Fitting a nanobody to the helical face of a RidA family protein

A surface that mixes positive charges, negative charges and small hydrophobic patches is a demanding place to bind. Polar groups that give up water need new partners, and a charge that attracts one neighbor may repel the next. Here a nanobody faces such a site, made largely of helices, on a RidA family protein from Hyphomicrobiales. The structures are models, so every effect on binding should be read as a prediction.

Target sequence: MNIQRINTRNLPHRGDSVTWNGCVHLSGIMPSDETVSIAEQTADVLREIEAQLANAGTSKAALISATVWLADLDRDFEGFNAVWRGWVDRDNLPARACVQAKLHGKGLLEIAAIAATPPV

Starting nanobody: QVQLQESGGGLVQPGGSLRLSCAASGSPVSAYSMGWYRQPPGKQREWVATIFASGTIIYADSVKGRFAISRDNAKNTVYLQMNDLKPEDTAVYYCNAYLNFQSSWGQGTQVTVSS

Folding the sequences together gives this model.
């Protein structure tokens, strides 16, 4: 069994990503600044998602799945979705769920993503 | 380890244009998500635009259609073309390079839109 793990921040309880069986699983990514608008928090999360996919040898063109949790779905869905639509690879749309959940801290969103590894 | 230096700010009349430059050294800008932020007088710094390493571009609603971010990899420089400037665009503008949970910031360049 060949499991590849990336943990660049050396956190004791989770890694950045885990790759197994042709899939890259990202840890949930939260915004670094919880005080800014939903649009800015979304842009922040998306730039880290791109970085973590690249670190794992893949890209958003290979996204399979994205789970989006919003702290306040009714308030923030449109603002989140506008930024997401500008970022997502329109030719390679992932499966997506966008739902409300109580999040840790005061951040407005968290995203977990799964991508395929590219062929060797 | 990337170092960033903004330039191109100044005083401009409403409706005018400016182009800001963000020259990078130490690492290629193509490896980063590059962004522009601004801090209006007495206000919190706010996001303006991002050009992702992939080349995808997103803008804050307040500048969409008036500002254009671009990247010149050969010059290792990111630009912000600002058109139809308004007094509310007055701010210190900062360049940001982001990779792997870390930001690098420039020192900022002042843009003042006034009659």
């Amino acid at each position: 069994m060949n499991i590849q793990r990336i943990n660049t921040r050396n956190l004791p309880h989770r890694g950045d990503s885990v790759t197994w069986n042709g899939c890259v699983h990202l840890s949930g990514i939260m915004p670094s600044d919880e005080t800014v608008s939903i649009a800015e928090q979304t842009a922040d999360v998306l730039r880290e998602i791109e970085a973590q996919l690249a670190n794992a040898g893949t890209s958003k063109a290979a996204l399979i799945s994205a789970t989006v949790w919003l702290a306040d779905l009714d308030r923030d869905f449109e603002g989140f979705n506008a930024v997401w639509r500008g970022w997502v690879d329109r030719d390679n749309l992932p499966a997506r769920a966008c739902v409300q959940a109580k999040l840790h801290g005061k951040g407005l969103l968290e995203i977990a993503a799964i991508a395929a590894t590219p062929p060797v | 380890q990337v170092q960033l230096q903004e330039s191109g700010g100044g005083l401009v009349q409403p409706g005018g244009s400016l182009r800001l430059s963000c020259a990078a050294s130490g690492s290629p800008v193509s490896a980063y998500s590059m962004g522009w932020y601004r801090q209006p007088p007495g206000k919190q710094r706010e996001w303006v635009a991002t050009i992702f390493a992939s080349g995808t571009i997103i803008y804050a609603d307040s500048v969409k259609g008036r500002f254009a971010i671009s990247r010149d990899n050969a010059k290792n420089t990111v630009y912000l073309q600002m058109n139809d400037l308004k007094p509310e665009d007055t701010a210190v503008y900062y360049c940001n390079a982001y990779l792997n949970f870390q930001s690098s910031w420039g020192q900022g360049t002042q843009v003042t839109v006034s009659s």

Residues are numbered sequentially along each chain, without an antibody numbering scheme. At the start, the nanobody meets the target through its three CDR loops and framework residues Y37, Q44 and W47. Every mutation is in the nanobody, and each variant is made from and compared with the incumbent, the best design so far.

With T56S+S103E, computed binding goes down sharply. T56 in CDR2 hydrogen-bonds to target K60 and packs against target W87, while S103 in CDR3 only grazes target R47. The variant trims a methyl group at one position and adds a negative charge at the other. It has no reliable modeled pose, and the responsibility cannot be divided between the mutations.

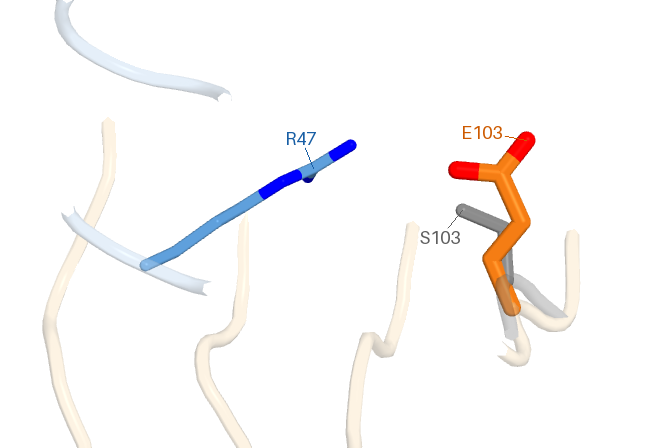
S103E near target R47, with the variant overlaid on the earlier pose, the old side chain gray, the new one orange and target residues blue. These views use one predicted model apiece and draw its polar contacts as dashes; the description keeps to bonds found in a majority of the models.

I58R+F101R sends computed binding far down. I58 in CDR2 rests on target A43 and G86. F101 in CDR3 packs against target R9, E48 and Q52, and its backbone hydrogen-bonds to that glutamate. Two hydrophobic side chains become long cations, one facing a patch with little to offer a charge. That mismatch could matter, but the new arrangement is too uncertain to tell.

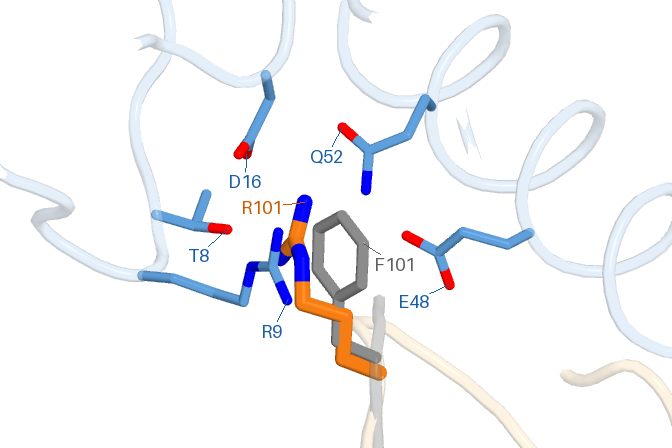
F101R with target T8, R9, D16, E48 and Q52, overlaid on the earlier pose.

For Y98N+N100F, both in CDR3, computed binding drops steeply. Y98 lies against target R47 and E48 and hydrogen-bonds to the latter, while N100 hydrogen-bonds to target N55. Asparagine lacks tyrosine's ring and reach, and the phenylalanine side chain cannot replace asparagine's hydrogen bond. Either loss might explain why the model finds no convincing placement.

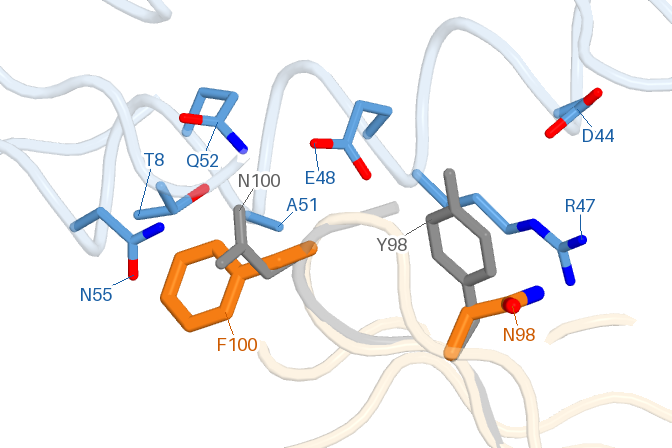
Y98N+N100F near target R47, E48 and N55, overlaid on the earlier pose.

F52Y alone brings computed binding down by a wide margin. The CDR2 ring of F52 nestles among target L46, R47, E50 and W87. Tyrosine adds only a hydroxyl, yet the pose becomes unreliable. A plausible reading is that this pocket fits phenylalanine closely, with no room or suitable partner for a polar tip.

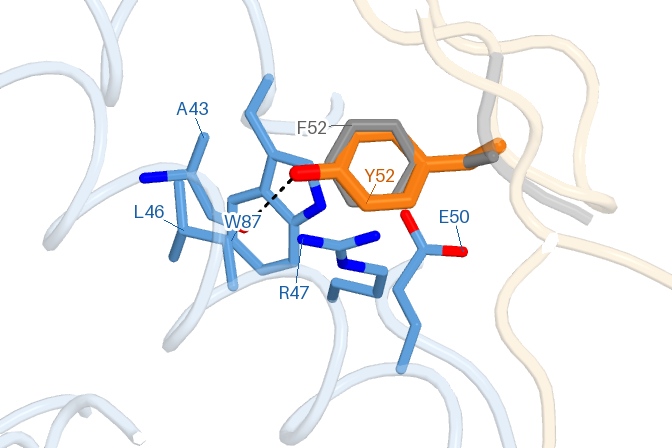
F52Y among target A43, L46, R47, E50 and W87.

With S54E+F101G, computed binding goes down. S54 in CDR2 hydrogen-bonds to target E50, so glutamate could turn a partnership into repulsion between acids. Glycine removes the ring that lies against target R9, E48 and Q52 and may loosen CDR3. Both explanations are tentative, since no dependable pose emerges.

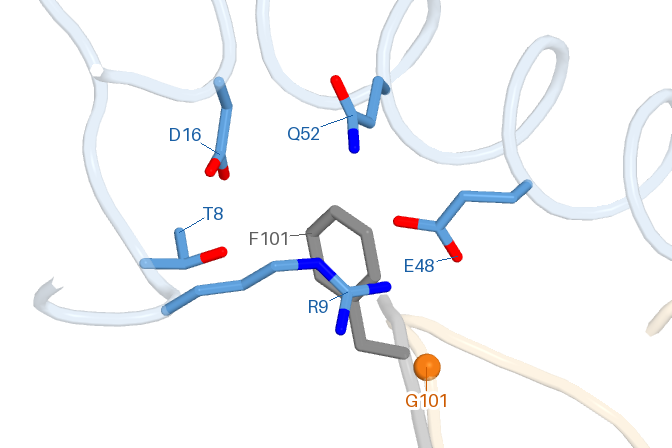
F101G with target T8, R9, D16, E48 and Q52.

F52W produces a large fall in computed binding. Tryptophan keeps the aromatic character but brings a broader double ring to the space between target L46, R47, E50 and W87. The model cannot settle on a complex. Together with the tyrosine result, this suggests that the ring's exact shape matters.

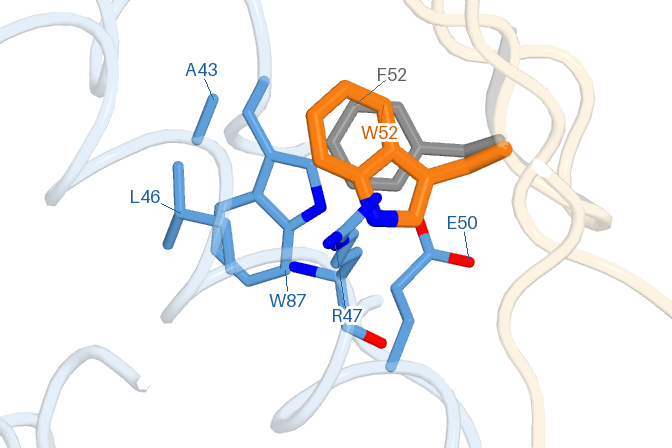
F52W among target L46, R47, E50 and W87, overlaid on the earlier pose.

Under T56L+Y98D, computed binding goes down heavily. Leucine lacks the hydroxyl with which T56 can bond to target K60. Aspartate might seem a good partner for target R47, but it gives up the ring of Y98 and brings an acid toward target E48. With two changes and no trustworthy pose, these remain possible causes.

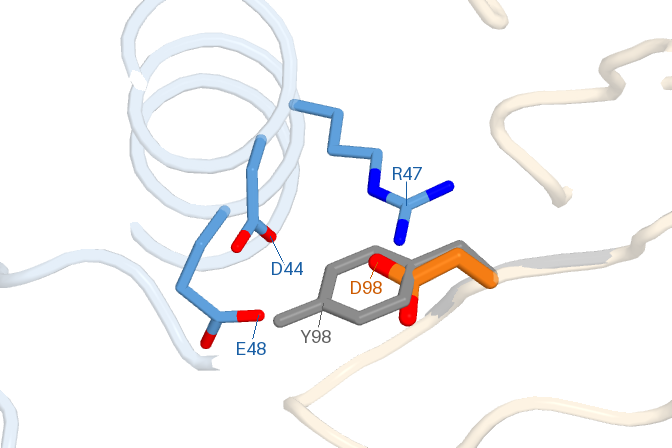
Y98D beside target D44, R47 and E48, overlaid on the earlier pose.

With L99F+N100Y, computed binding goes up sharply. In CDR3, L99 only brushes target A51, whereas F99 packs against it. N100 offers a hydrogen bond to target N55; Y100 retains that partner, adds a bond to target D16, and packs against target T8, D16, A51, Q52 and N55. Neighboring F101 loses its packing on target Q52. The two rings probably help by covering more surface while preserving polar contacts, though their shares are unknown. Both are carried forward in the new incumbent.

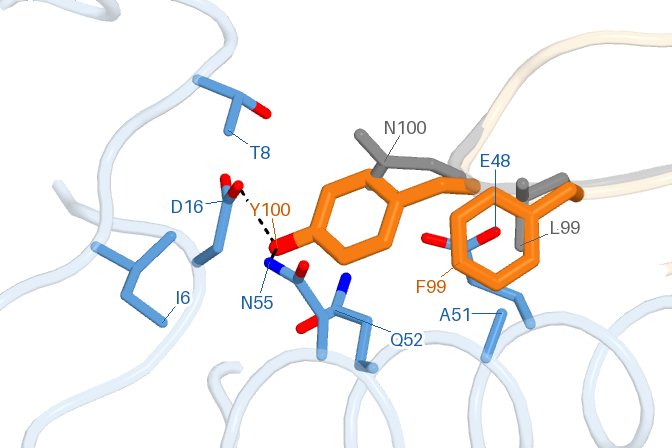
L99F+N100Y with target T8, D16, A51, Q52 and N55.

F52Y+Y100H takes computed binding far below the incumbent's. Histidine is shorter than tyrosine and may not span the distance to target D16 and N55, but there is no credible pose to inspect. Because F52Y was already very costly by itself in the starting design, this variant says little about histidine.

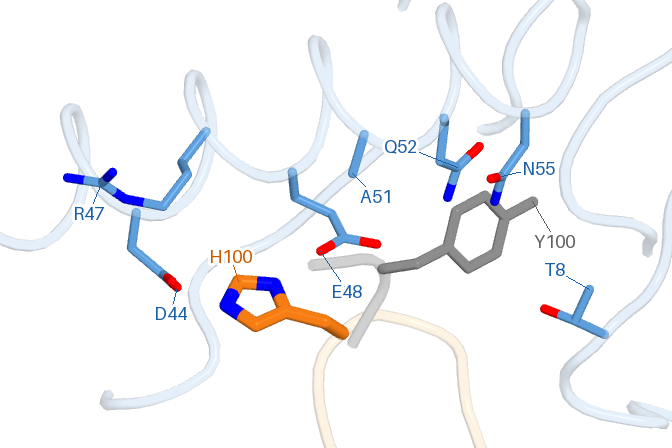
Y100H near target T8, A51, Q52 and N55.

With F101R, computed binding goes up. Where the phenylalanine packs against target R9 and E48, arginine forms salt bridges with target D16 and E48 and a hydrogen bond to target T8. It keeps the packing on target R9 and the backbone bond to target E48. The two acids apparently outweigh the nearby positive charge of target R9 and some lost packing between Y100 and target D16. R101 joins the incumbent. Its earlier pairing with I58R, made before CDR3 gained F99 and Y100, shows how little a double mutant can reveal about one member.

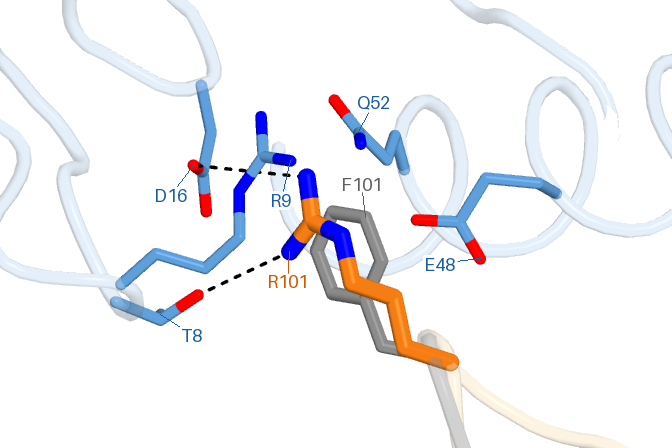
F101R with target T8, R9, D16, E48 and Q52.

Y98K drives computed binding steeply down. Lysine could in principle pair with target E48, but it sacrifices the flat ring against target R47 and E48 and brings a positive charge near that arginine. The pose is no longer dependable. This single mutation suggests that charge is a poor substitute for tyrosine's combination of packing and hydrogen bonding.

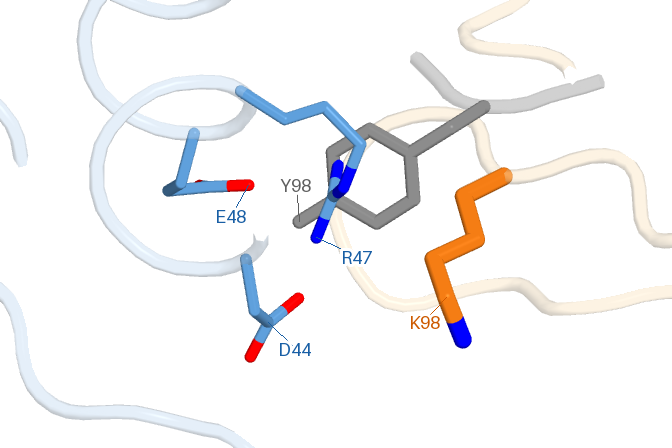
Y98K beside target D44, R47 and E48.

For A53D+T56S, both in CDR2, computed binding goes up. S56 keeps threonine's hydrogen bond to target K60 and packing on target W87, and adds a bond to that tryptophan's backbone. Nearby, S54 gains a backbone hydrogen bond to target E50 and a bond to target K60, while I58 trades packing on target W87 for target V83. A53 scarcely meets target E50, and D53 places a like charge near it, which does not explain a gain. The loop as a whole may sit better. Both mutations enter the incumbent, and serine's presence here casts suspicion on S103E in the first variant.

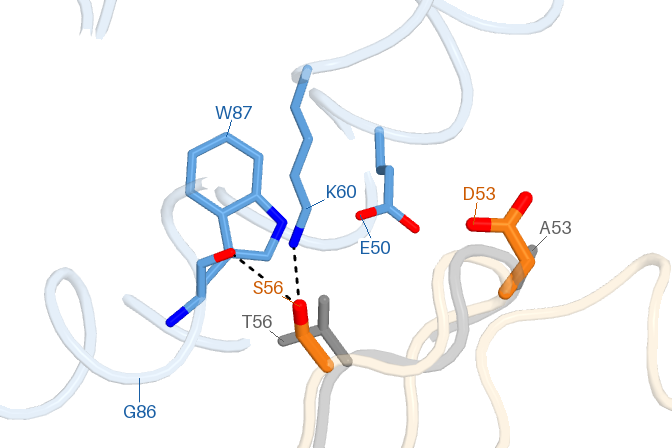
A53D+T56S with target E50, K60, G86 and W87.

I57T leaves computed binding about level. Both isoleucine and threonine at this CDR2 position make only glancing contact with target G86, so the change in polarity probably goes largely unfelt. I58 regains packing on target W87 without a clear benefit, and the incumbent keeps I57.

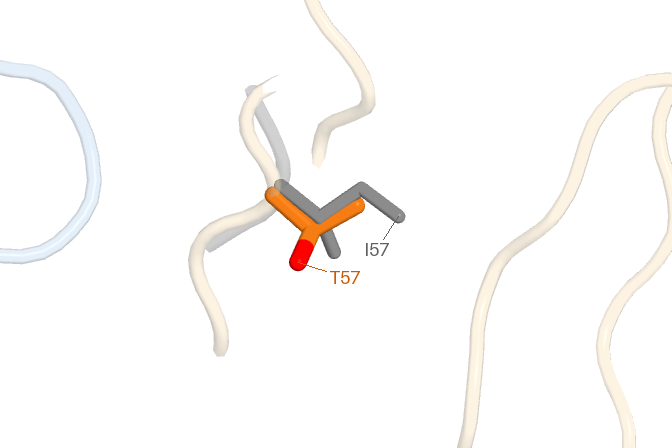
I57T, with no target residue near enough to be drawn.

With S33A, computed binding is essentially unchanged. In the incumbent, this CDR1 serine lies at the fringe of target R47, and alanine does likewise, so the hydroxyl seems to contribute little. I58 again picks up contact with target W87. The mutation is not retained.

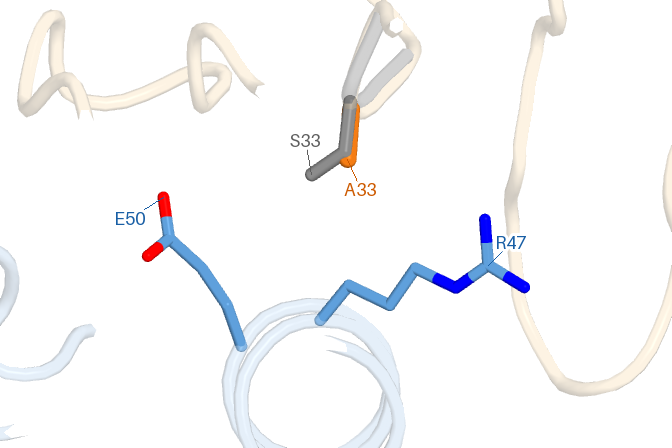
S33A near target R47 and E50.

I57L+Y98F pulls computed binding far down. Phenylalanine preserves the ring at position 98 but lacks the hydroxyl that can bond to target E48. Since position 57 hardly reaches the target and tolerates threonine, the missing hydroxyl is the likelier cause. The pose is uncertain, however, and an effect of leucine on CDR2 cannot be excluded.

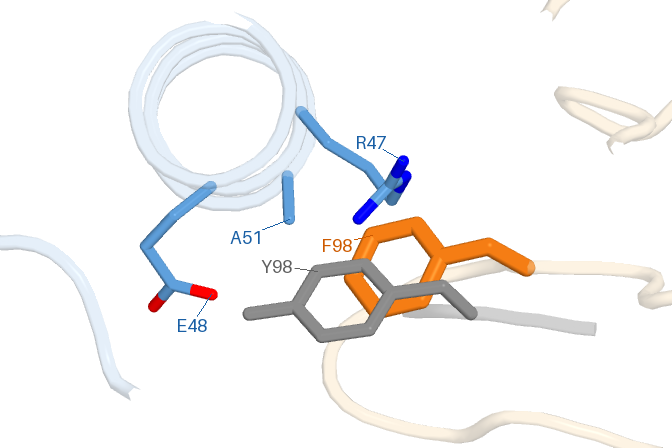
Y98F with target R47, E48 and A51.

With F52M+Y98D, computed binding falls a long way. Flexible methionine replaces the rigid ring against target L46, R47, E50 and W87, and aspartate replaces the tyrosine beside target E48. The model offers no firm placement. Both positions have proved sensitive to single mutations, so either change could be enough.

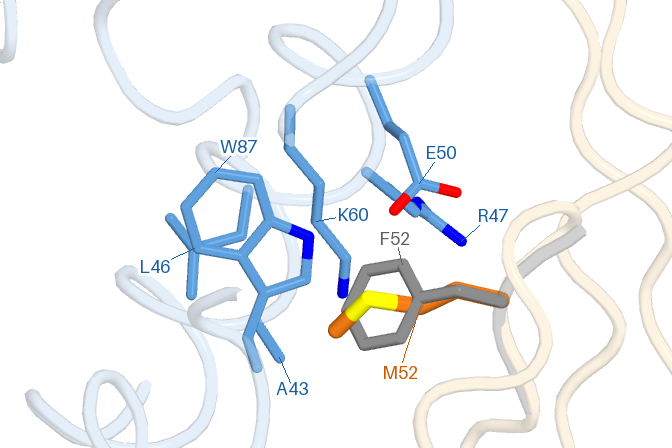
F52M among target L46, R47, E50 and W87, overlaid on the earlier pose.

I58F lowers computed binding sharply. Isoleucine fits against target A43, V83 and G86, and with phenylalanine the complex cannot be placed reliably. The patch probably favors a compact branched side chain, so being hydrophobic is not sufficient.

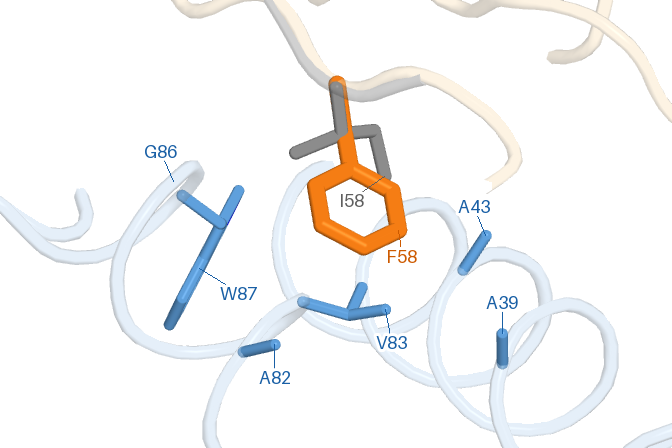
I58F near target A43, V83, G86 and W87, overlaid on the earlier pose.

The best design overall carries A53D+T56S+L99F+N100Y+F101R. Its computed binding is far above that of the start, and its interface is modeled with confidence.

Final nanobody: QVQLQESGGGLVQPGGSLRLSCAASGSPVSAYSMGWYRQPPGKQREWVATIFDSGSIIYADSVKGRFAISRDNAKNTVYLQMNDLKPEDTAVYYCNAYFYRQSSWGQGTQVTVSS

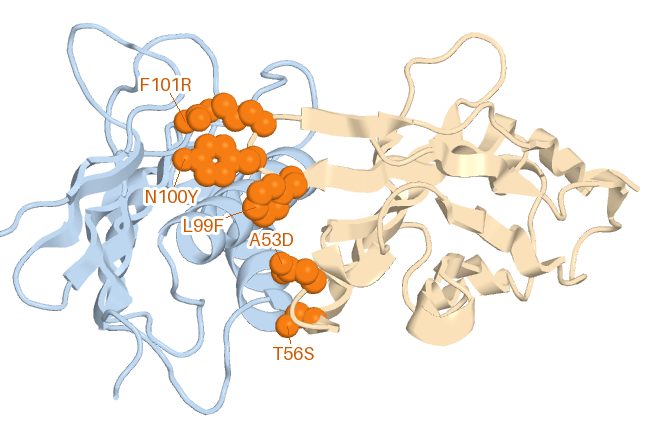
The final complex, with the target pale blue, the nanobody pale orange and side chains that differ from the start as orange spheres.

The predictions favor a nanobody that keeps a closely fitted core: F52 among target L46, R47, E50 and W87, compact I58 on target A43, V83 and G86, and Y98 against target R47 and E48, probably needing both ring and hydroxyl. Contacts present throughout support this core, though mutation does not test them: Y37 and N96 bond to target R47, Q44 bonds to target T35, and W47 packs on target A39, E40 and A43.

Around the core, the models prefer small hydroxyl side chains at binder positions 54 and 56, facing target E50, K60 and W87, with D53 supported only as the companion of S56. In CDR3 they favor the aromatic pair F99 and Y100 over target A51, with the tyrosine reaching target D16, and arginine at 101 bridging target D16 and E48. Binder positions 33 and 57 appear to allow modest changes. The things to avoid, on these predictions, are larger side chains at 52 and 58, and trading the tyrosine at 98 for a charge on the strength of a single oppositely charged neighbor.